A surface that mixes exposed hydrophobic side chains with polar ones poses two chemical problems at once: a binder must cover the greasy patches, and it must offer hydrogen bonds to the polar groups it takes out of water. The target here, an immunity protein from Xenorhabdus, presents such a surface, formed mostly by helices. The binder is a nanobody, which meets it with its three CDR loops and part of its framework.

Target sequence: MSYIKKMIENESIEDTLMYLSLKKSYQTIDLLYVQYRFEAIAEGILLNTYMKLFQERKLIQNGKKVIKGPNWEEPDFIKINKYNID

Starting nanobody: QVQLQESGGGLVQAGGSLRLSCAASGSSVDDYNMTWYRQAPGKQREWVATMYINGLTVYASSVEGRFTLSRDNAKNTVYLQMNSLKPEDTAVYYCNLVLGPRAYWGQGTQVTVSS

Modelled complex:
């Protein structure tokens, strides 16, 4: 839980969505953004970025789940294990 | 197939009220976050308010205290009650939900607030 708040507050919306969309529904992510980074909601940035990631094939739909697309790129915060995930 | 239909827009004088409706088919309104956006001519689309699955409602600062979301699950409809309308509220209002890679939008309903 604490790493999700820090991630939303500190990382780009694009990189955060490439990680979190693999684990949580858009509805849950939207609610987390209203709690921790409200301007992304107020300015429409979260929705626009989410749609862009599908357009760019960084995310794709597989049944009811969102999975890595062929152009998915591992966020730097995962590469350096910034939040000690896994 | 998900379809959304807005209604309830119109011409109203400043200080007046309107209630917008967003009727859904192909999905239940309580299964998704239901969002209202608006777009004035020549401007980017602006977020107005969201009703979350858990019933929480959140509003843009420009409308908080004046606009109220409600939901009627039996009619599968979300309402936006707009009170104390200002000319700055003039826009086409759209309801929206997101399912997977797709955002579903209604056709929009025009709200015009005269001074």
């Amino acid at each position: 839980m604490s790493y999700i708040k820090k991630m939303i507050e500190n990382e780009s919306i694009e990189d955060t969505l490439m990680y979190l969309s693999l684990k949580k529904s858009y509805q849950t992510i939207d609610l987390l953004y209203v709690q921790y980074r409200f301007e992304a909601i107020a300015e429409g940035i979260l929705l626009n970025t989410y749609m862009k990631l599908f357009q760019e094939r960084k995310l794709i739909q597989n049944g009811k789940k969102v999975i890595k697309g062929p152009n998915w790129e591992e966020p730097d915060f995962i590469k350096i294990n910034k939040y000690n995930i896994d | 197939q998900v379809q959304l239909q807005e209604s309830g827009g119109g011409l109203v004088q400043a200080g007046g009220s309107l209630r917008l409706s967003c009727a859904a088919s192909g999905s239940s309104v309580d299964d998704y976050n239901m969002t209202w956006y608006r777009q004035a001519p020549g401007k980017q689309r602006e977020w107005v308010a969201t009703m979350y699955i858990n019933g929480l409602t959140v509003y843009a600062s420009s409308v908080e205290g004046r606009f109220t979301l409600s939901r009627d699950n039996a009619k599968n409809t979300v309402y936006l009650q707009m009170n104390s309308l200002k000319p700055e509220d003039t826009a086409v209002y759209y309801c929206n939900l997101v399912l997977g890679p797709r955002a579903y939008w209604g056709q929009g309903t025009q709200v015009t607030v005269s001074s």

All structures and binding changes are computed by a predictive model rather than measured. Numbering is sequential along each chain and follows no antibody scheme. Residues belong to the nanobody unless assigned to the target. Each variant is made from the current lead, initially the starting design.

## Variant 1

With Y52L, G100A and R102G, the nanobody is predicted to be a weaker binder than the starting design. Y52 in CDR2 originally hydrogen-bonds to target D30 and lies against target L31 and V34, while the G100 backbone in CDR3 bonds to target Y50. Leucine lacks tyrosine's hydroxyl, a plausible cost, but the variant cannot be placed reliably and the three effects cannot be separated.

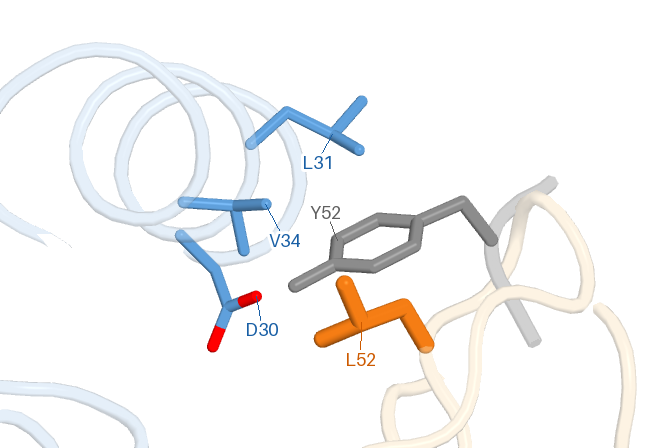
Y52L beside target D30, L31 and V34, with the old side chain gray, the new one orange and target residues blue. In every panel, a dashed line is a polar contact in that particular model; the text follows the consensus of the predictions, so the two can differ.

## Variant 2

When T57K is introduced, predicted binding holds steady. Neither threonine nor lysine at this CDR2 position makes lasting contact with the target, which probably explains why the added charge matters little. The mutation is not kept.

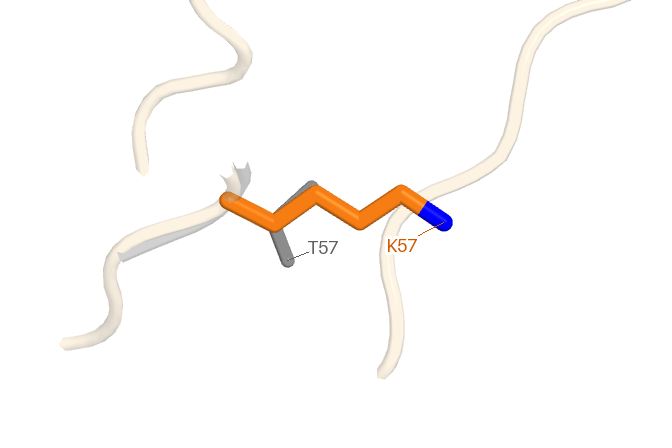
T57K, with the old binder laid onto the new pose and no target residue near enough to draw.

## Variant 3

Modelled binding for the Y32L, G100N and P101L variant seems lower than for the current lead. Y32 only grazes target Q27, whereas P101 rests on target F54 and Q61. Replacing a glycine-proline pair may reshape CDR3, although no dependable complex emerges to show this.

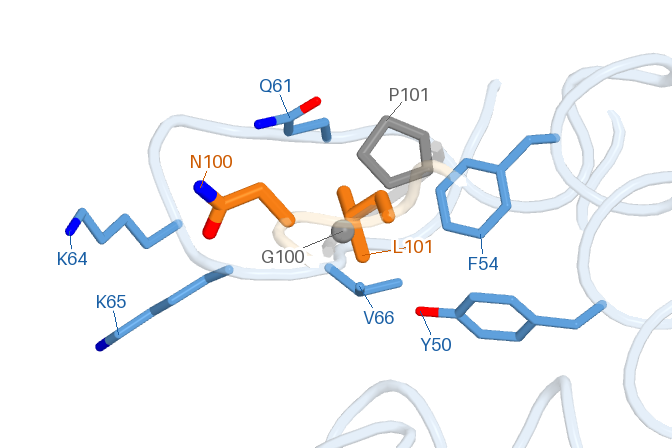
P101L and G100N near target Y50, F54, Q61 and V66.

## Variant 4

The variant carrying N33Y, L56M and P101G is predicted to be a far stronger binder, and becomes the current lead. In CDR1, N33 bonds to the backbone of target Q27; the larger Y33 instead spreads across target Y26, Q27 and D30, hydrogen-bonding to the aspartate. M56 settles against target L31, which leucine scarcely reaches. G101 gives up proline's packing but bonds through its backbone to target Y50, while G100 now bonds to target Q61.

Elsewhere, I53 replaces V98 as a backbone partner for target Q27, and Y52 and V58 lose contact with target V34 and F38, respectively. Better coverage of the helix may outweigh these losses, but no single mutation can take the credit.

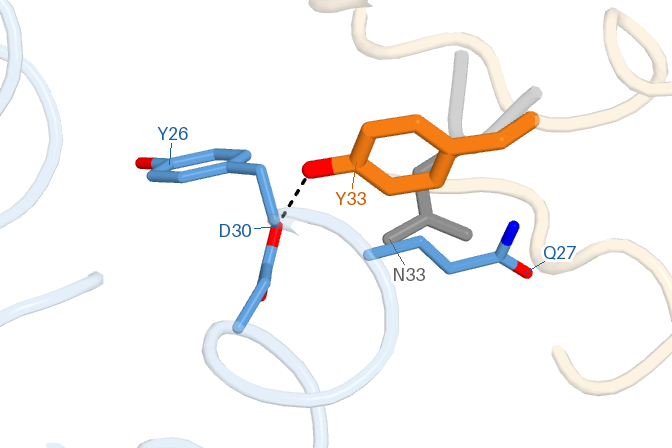
N33Y with target Y26, Q27 and D30.

## Variant 5

When Y52S and G100Q enter the new lead, predicted binding declines sharply. Serine is too short to reproduce the contacts of Y52 with target D30 and L31, and glutamine may disturb the backbone bond from G100 to target Q61. Both explanations are tentative, since the variant's placement is uncertain.

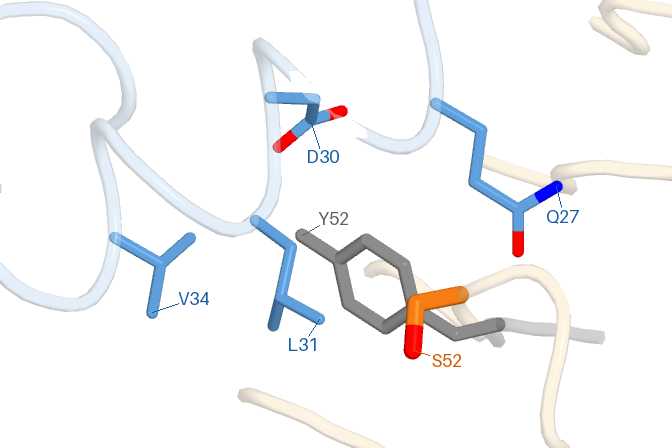
Y52S laid onto the earlier design's pose, with target Q27, D30, L31 and V34.

## Variant 6

Computed binding for V98L with G100R is much lower than for the current lead. V98 sits against two target rings, Y26 and Y50. Longer side chains here and at position 100 could crowd CDR3, but the model finds no convincing arrangement in which to check this.

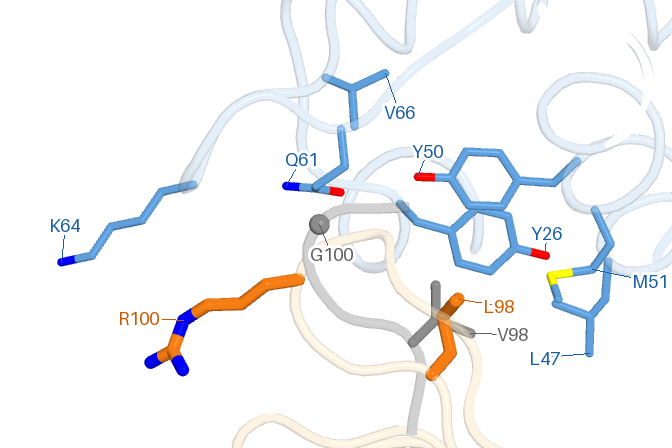
V98L and G100R near target Y26, L47, Y50 and Q61.

## Variant 7

G101P alone makes the current lead a far weaker binder in the prediction. Proline regains its packing against target F54 and Q61, but it has no backbone NH and restricts the loop. The backbone bonds from positions 101 and 100 to target Y50 and Q61 disappear, as does the contact of framework Y37 with target L47. In this background, the packing apparently cannot repay those losses.

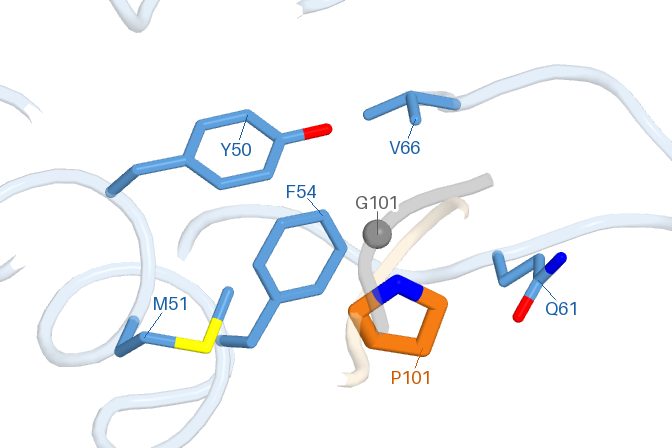
G101P with target Y50, F54 and Q61.

## Variant 8

When I53Q, V98M and R102Q are introduced, modelled binding falls steeply. All three positions engage the target in the current lead: I53 at target Q27, V98 at the two tyrosines, and R102 through a hydrogen bond to target Q61. Without a trustworthy structure for the variant, the damage cannot be located.

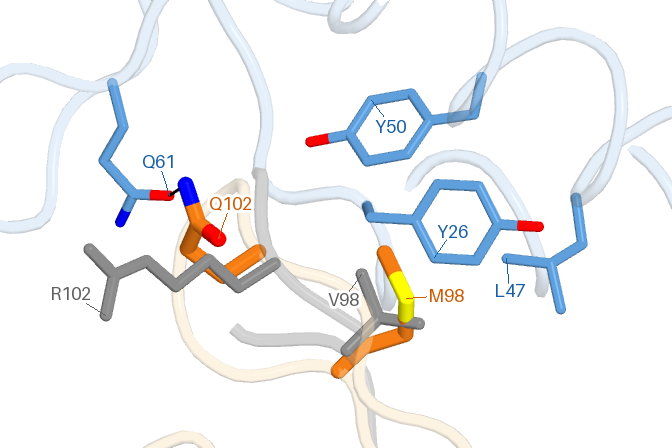
V98M and R102Q with target Y26, L47, Y50 and Q61.

## Variant 9

Expected affinity for the Y33H and G101W variant is far below that of the current lead. Histidine may not reach target D30 as Y33 does, and tryptophan adds great bulk where the backbone approaches target Y50. The new contacts remain unresolved.

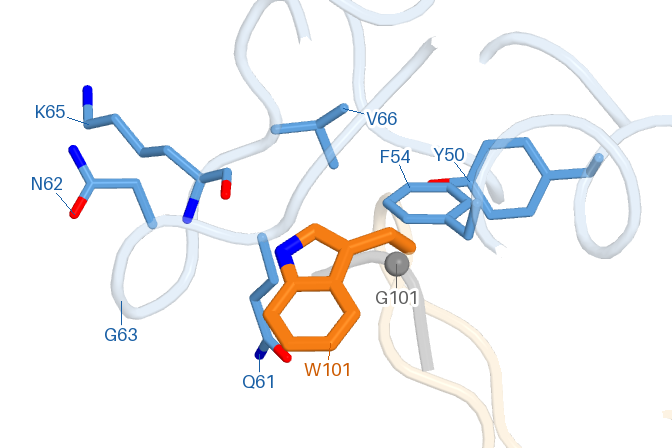
G101W laid onto the earlier design's pose, near target Y50, F54, Q61 and V66.

## Variant 10

With S28L, G101D and R102K, the nanobody is predicted to bind much more weakly. S28 has no stable target contact, so suspicion falls on CDR3, where G101 and R102 bond to target Y50 and Q61. No reliable binding geometry is available to confirm it.

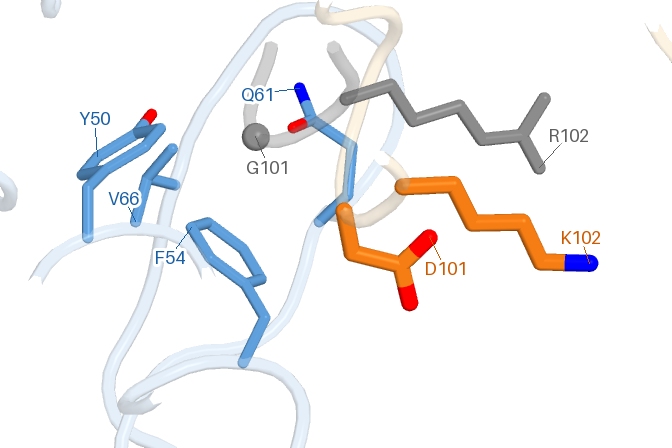
G101D and R102K beside target Y50, F54, Q61 and V66.

## Variant 11

When G100P is introduced, predicted binding improves, and this variant becomes the current lead. The glycine's backbone bond to target Q61 gives way to proline packing against target K64. The ring supplies nonpolar surface and may also hold CDR3 in a useful shape, reducing the cost of ordering the loop.

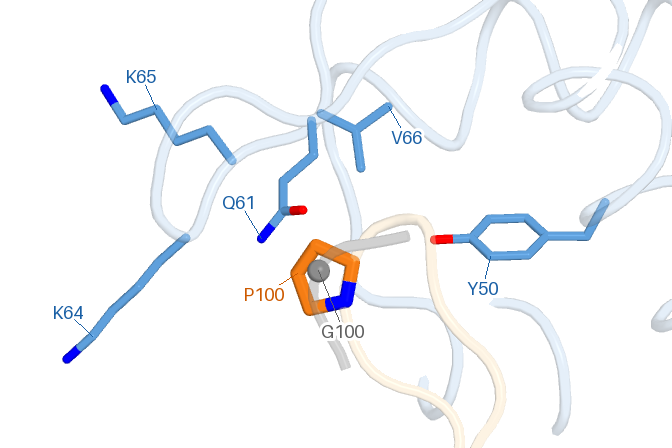
G100P with target Y50, Q61, K64 and V66.

## Variant 12

Computed binding for Y52D, I53T and A103E together is far lower than for the current lead. Aspartate puts a negative charge where Y52 bonds to the acidic target D30, glutamate puts another where A103 meets target M51, and threonine offers less surface to target Q27. Repulsion and charge burial are reasonable suspects, though the model settles on no clear complex.

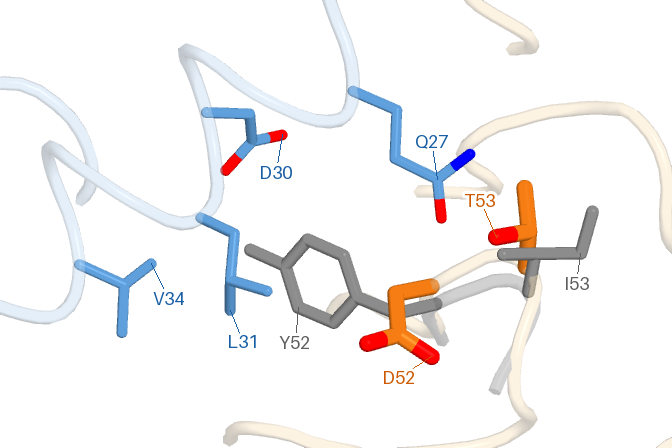
Y52D and I53T laid onto the earlier design's pose, with target Q27, D30, L31 and V34.

## Variant 13

G101P, now placed next to P100, gives a far weaker predicted binder than the current lead. The backbone bond from G101 to target Y50 is probably sacrificed, but the variant's position on the target is too uncertain to tell.

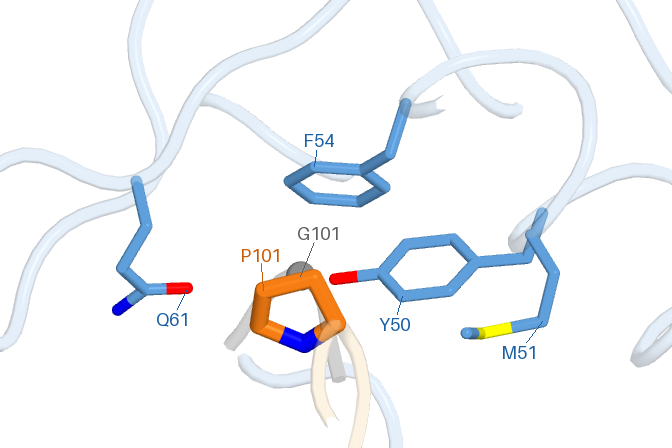
G101P near target Y50, M51, F54 and Q61.

## Variant 14

When V58N and R102K are introduced, modelled binding drops markedly. V58 in CDR2 covers target V34, and R102 brushes target M51; neither replacement keeps a steady contact. The nanobody shifts, and G101 loses its bond to target Y50. A polar amide may suit the valine patch poorly, although its effect is not isolated.

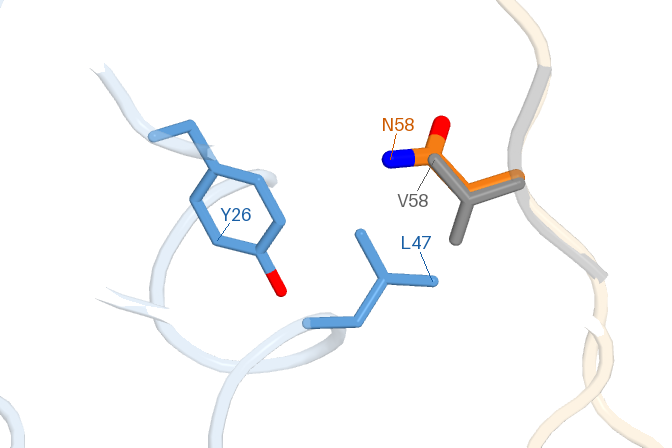
V58N, with the old binder laid onto the new pose and target Y26 and L47 drawn.

## Variant 15

Predicted binding for L99F seems lower than for the current lead. Both side chains at this CDR3 position only skim target Y50, while Y52 loses its packing against target Q27. The local contacts do not explain the decline.

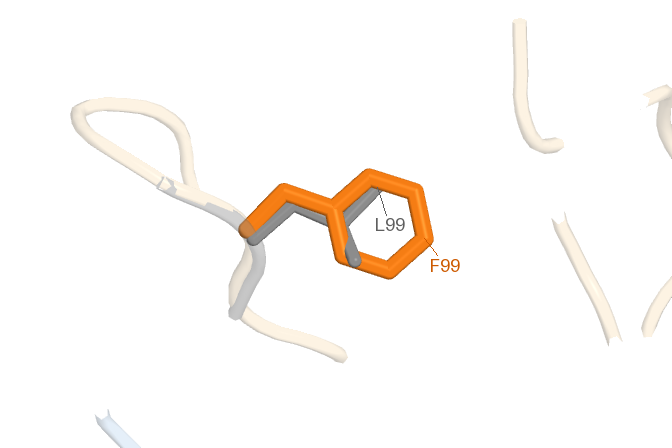
L99F, with no target residue close enough to be shown.

## Variant 16

The Y33N and G101P variant is predicted to be a stronger binder, and becomes the current lead. N33 trades tyrosine's broad contact for hydrogen bonds with target Q27, which also gains packing from Y32 and a backbone bond from V98, while losing its contact with Y52 and its bond to I53. Y52 recovers target V34. P101 exchanges glycine's bond to target Y50 for packing on target F54 and Q61, and P100 leaves target K64 to lie against target Y50, F54, Q61 and V66.

This design differs from variant 13 only at position 33, so the proline pair fares much better with asparagine there than with tyrosine. The smaller residue may let both loops seat together.

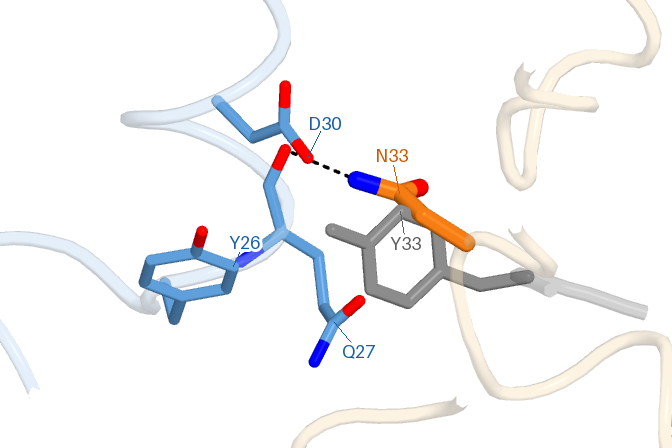
Y33N beside target Y26, Q27 and D30.

## Variant 17

When M56Q, T57K and P100G are introduced, predicted binding declines greatly. Q56 barely reaches target L31, G100 only grazes the patch that proline covers, and Y32 loses target Q27. K57 again makes no steady contact and was neutral earlier, so lost packing at positions 56 and 100 is the likelier cause.

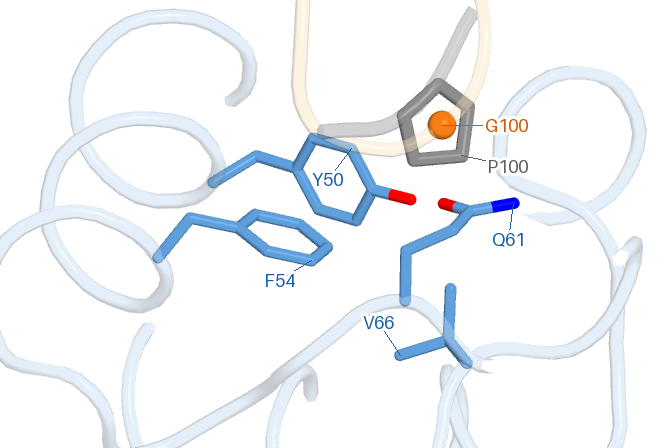
P100G with target Y50, F54, Q61 and V66.

## Variant 18

Modelled affinity for I53W with N54S is much lower than for the current lead. Tryptophan keeps contact with target Q27 and adds target T28, while serine loses a light touch on target L31. Y32 packing and the N33 backbone bond to target Q27 vanish, as does Y52 contact with target V34. The large ring may gain its surface by displacing its neighbors.

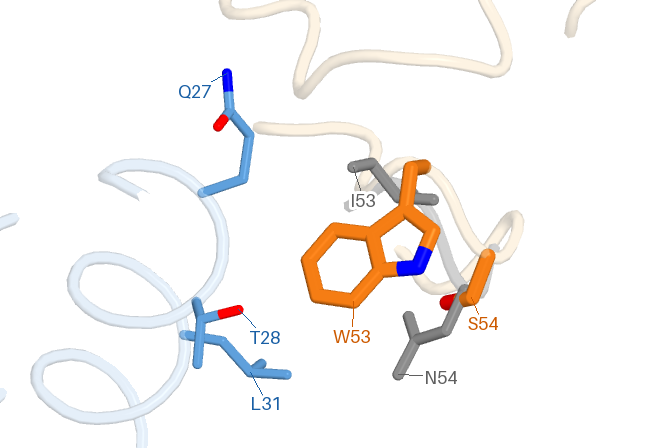
I53W and N54S near target Q27, T28 and L31.

## Variant 19

P101E turns the current lead into a far weaker predicted binder. Glutamate still lies against target F54 and Q61 and even bonds to the latter's backbone, and V98 gains target L47. However, P100 loses target Y50, and Y32 and N33 loosen their hold on target Q27. In this background, proline's contribution appears to include loop shape, which an extra hydrogen bond does not replace.

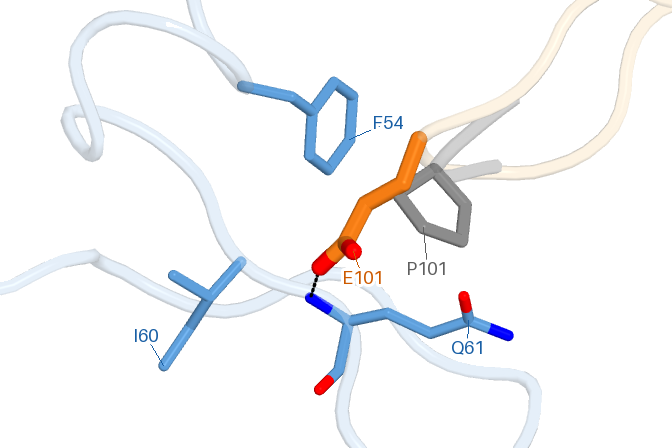
P101E with target F54, I60 and Q61.

## What the predictions favor

The best design is variant 16, with a confidently modelled interface and far stronger predicted binding than the start. Because positions 33 and 101 have reverted, its only net mutations are L56M and G100P.

Final sequence: QVQLQESGGGLVQAGGSLRLSCAASGSSVDDYNMTWYRQAPGKQREWVATMYINGMTVYASSVEGRFTLSRDNAKNTVYLQMNSLKPEDTAVYYCNLVLPPRAYWGQGTQVTVSS

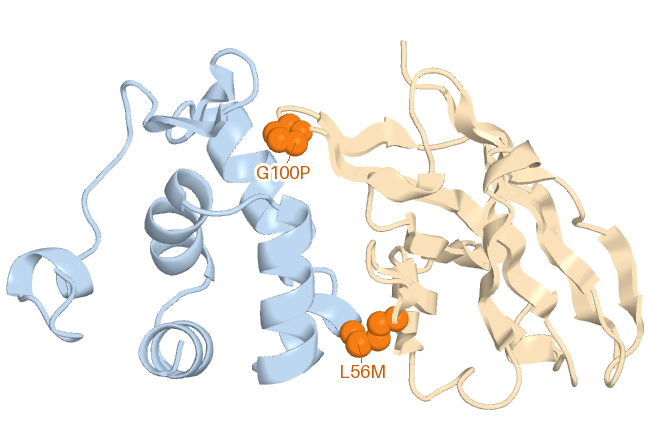
The final complex, with the target pale blue, the binder pale orange and side chains that differ from the start as orange spheres.

Along the target helix bearing Q27 and D30, the predictions favor hydrogen bonds surrounded by packing. N33 bonds to target Q27, with Y32 and I53 alongside, and Y52 bonds to target D30. Nonpolar M56 and V58 cover target L31 and V34. Framework aromatics, never varied here, add Y37 and W105 against target L47, and W47 against target F38, I41 and A42.

In CDR3, the predictions favor compact nonpolar residues: V98 against target Y26 and Y50, P100 and P101 over the patch around target F54, and A103 on target M51. Positions 33 and 101 are best chosen together, since Y33 does well with G101 but poorly with P101, which prefers N33. The changes to avoid, several tested only in combination, are removing the Y52 ring, adding bulk at positions 53, 98 or 99, and placing polar or charged groups at the nonpolar contacts.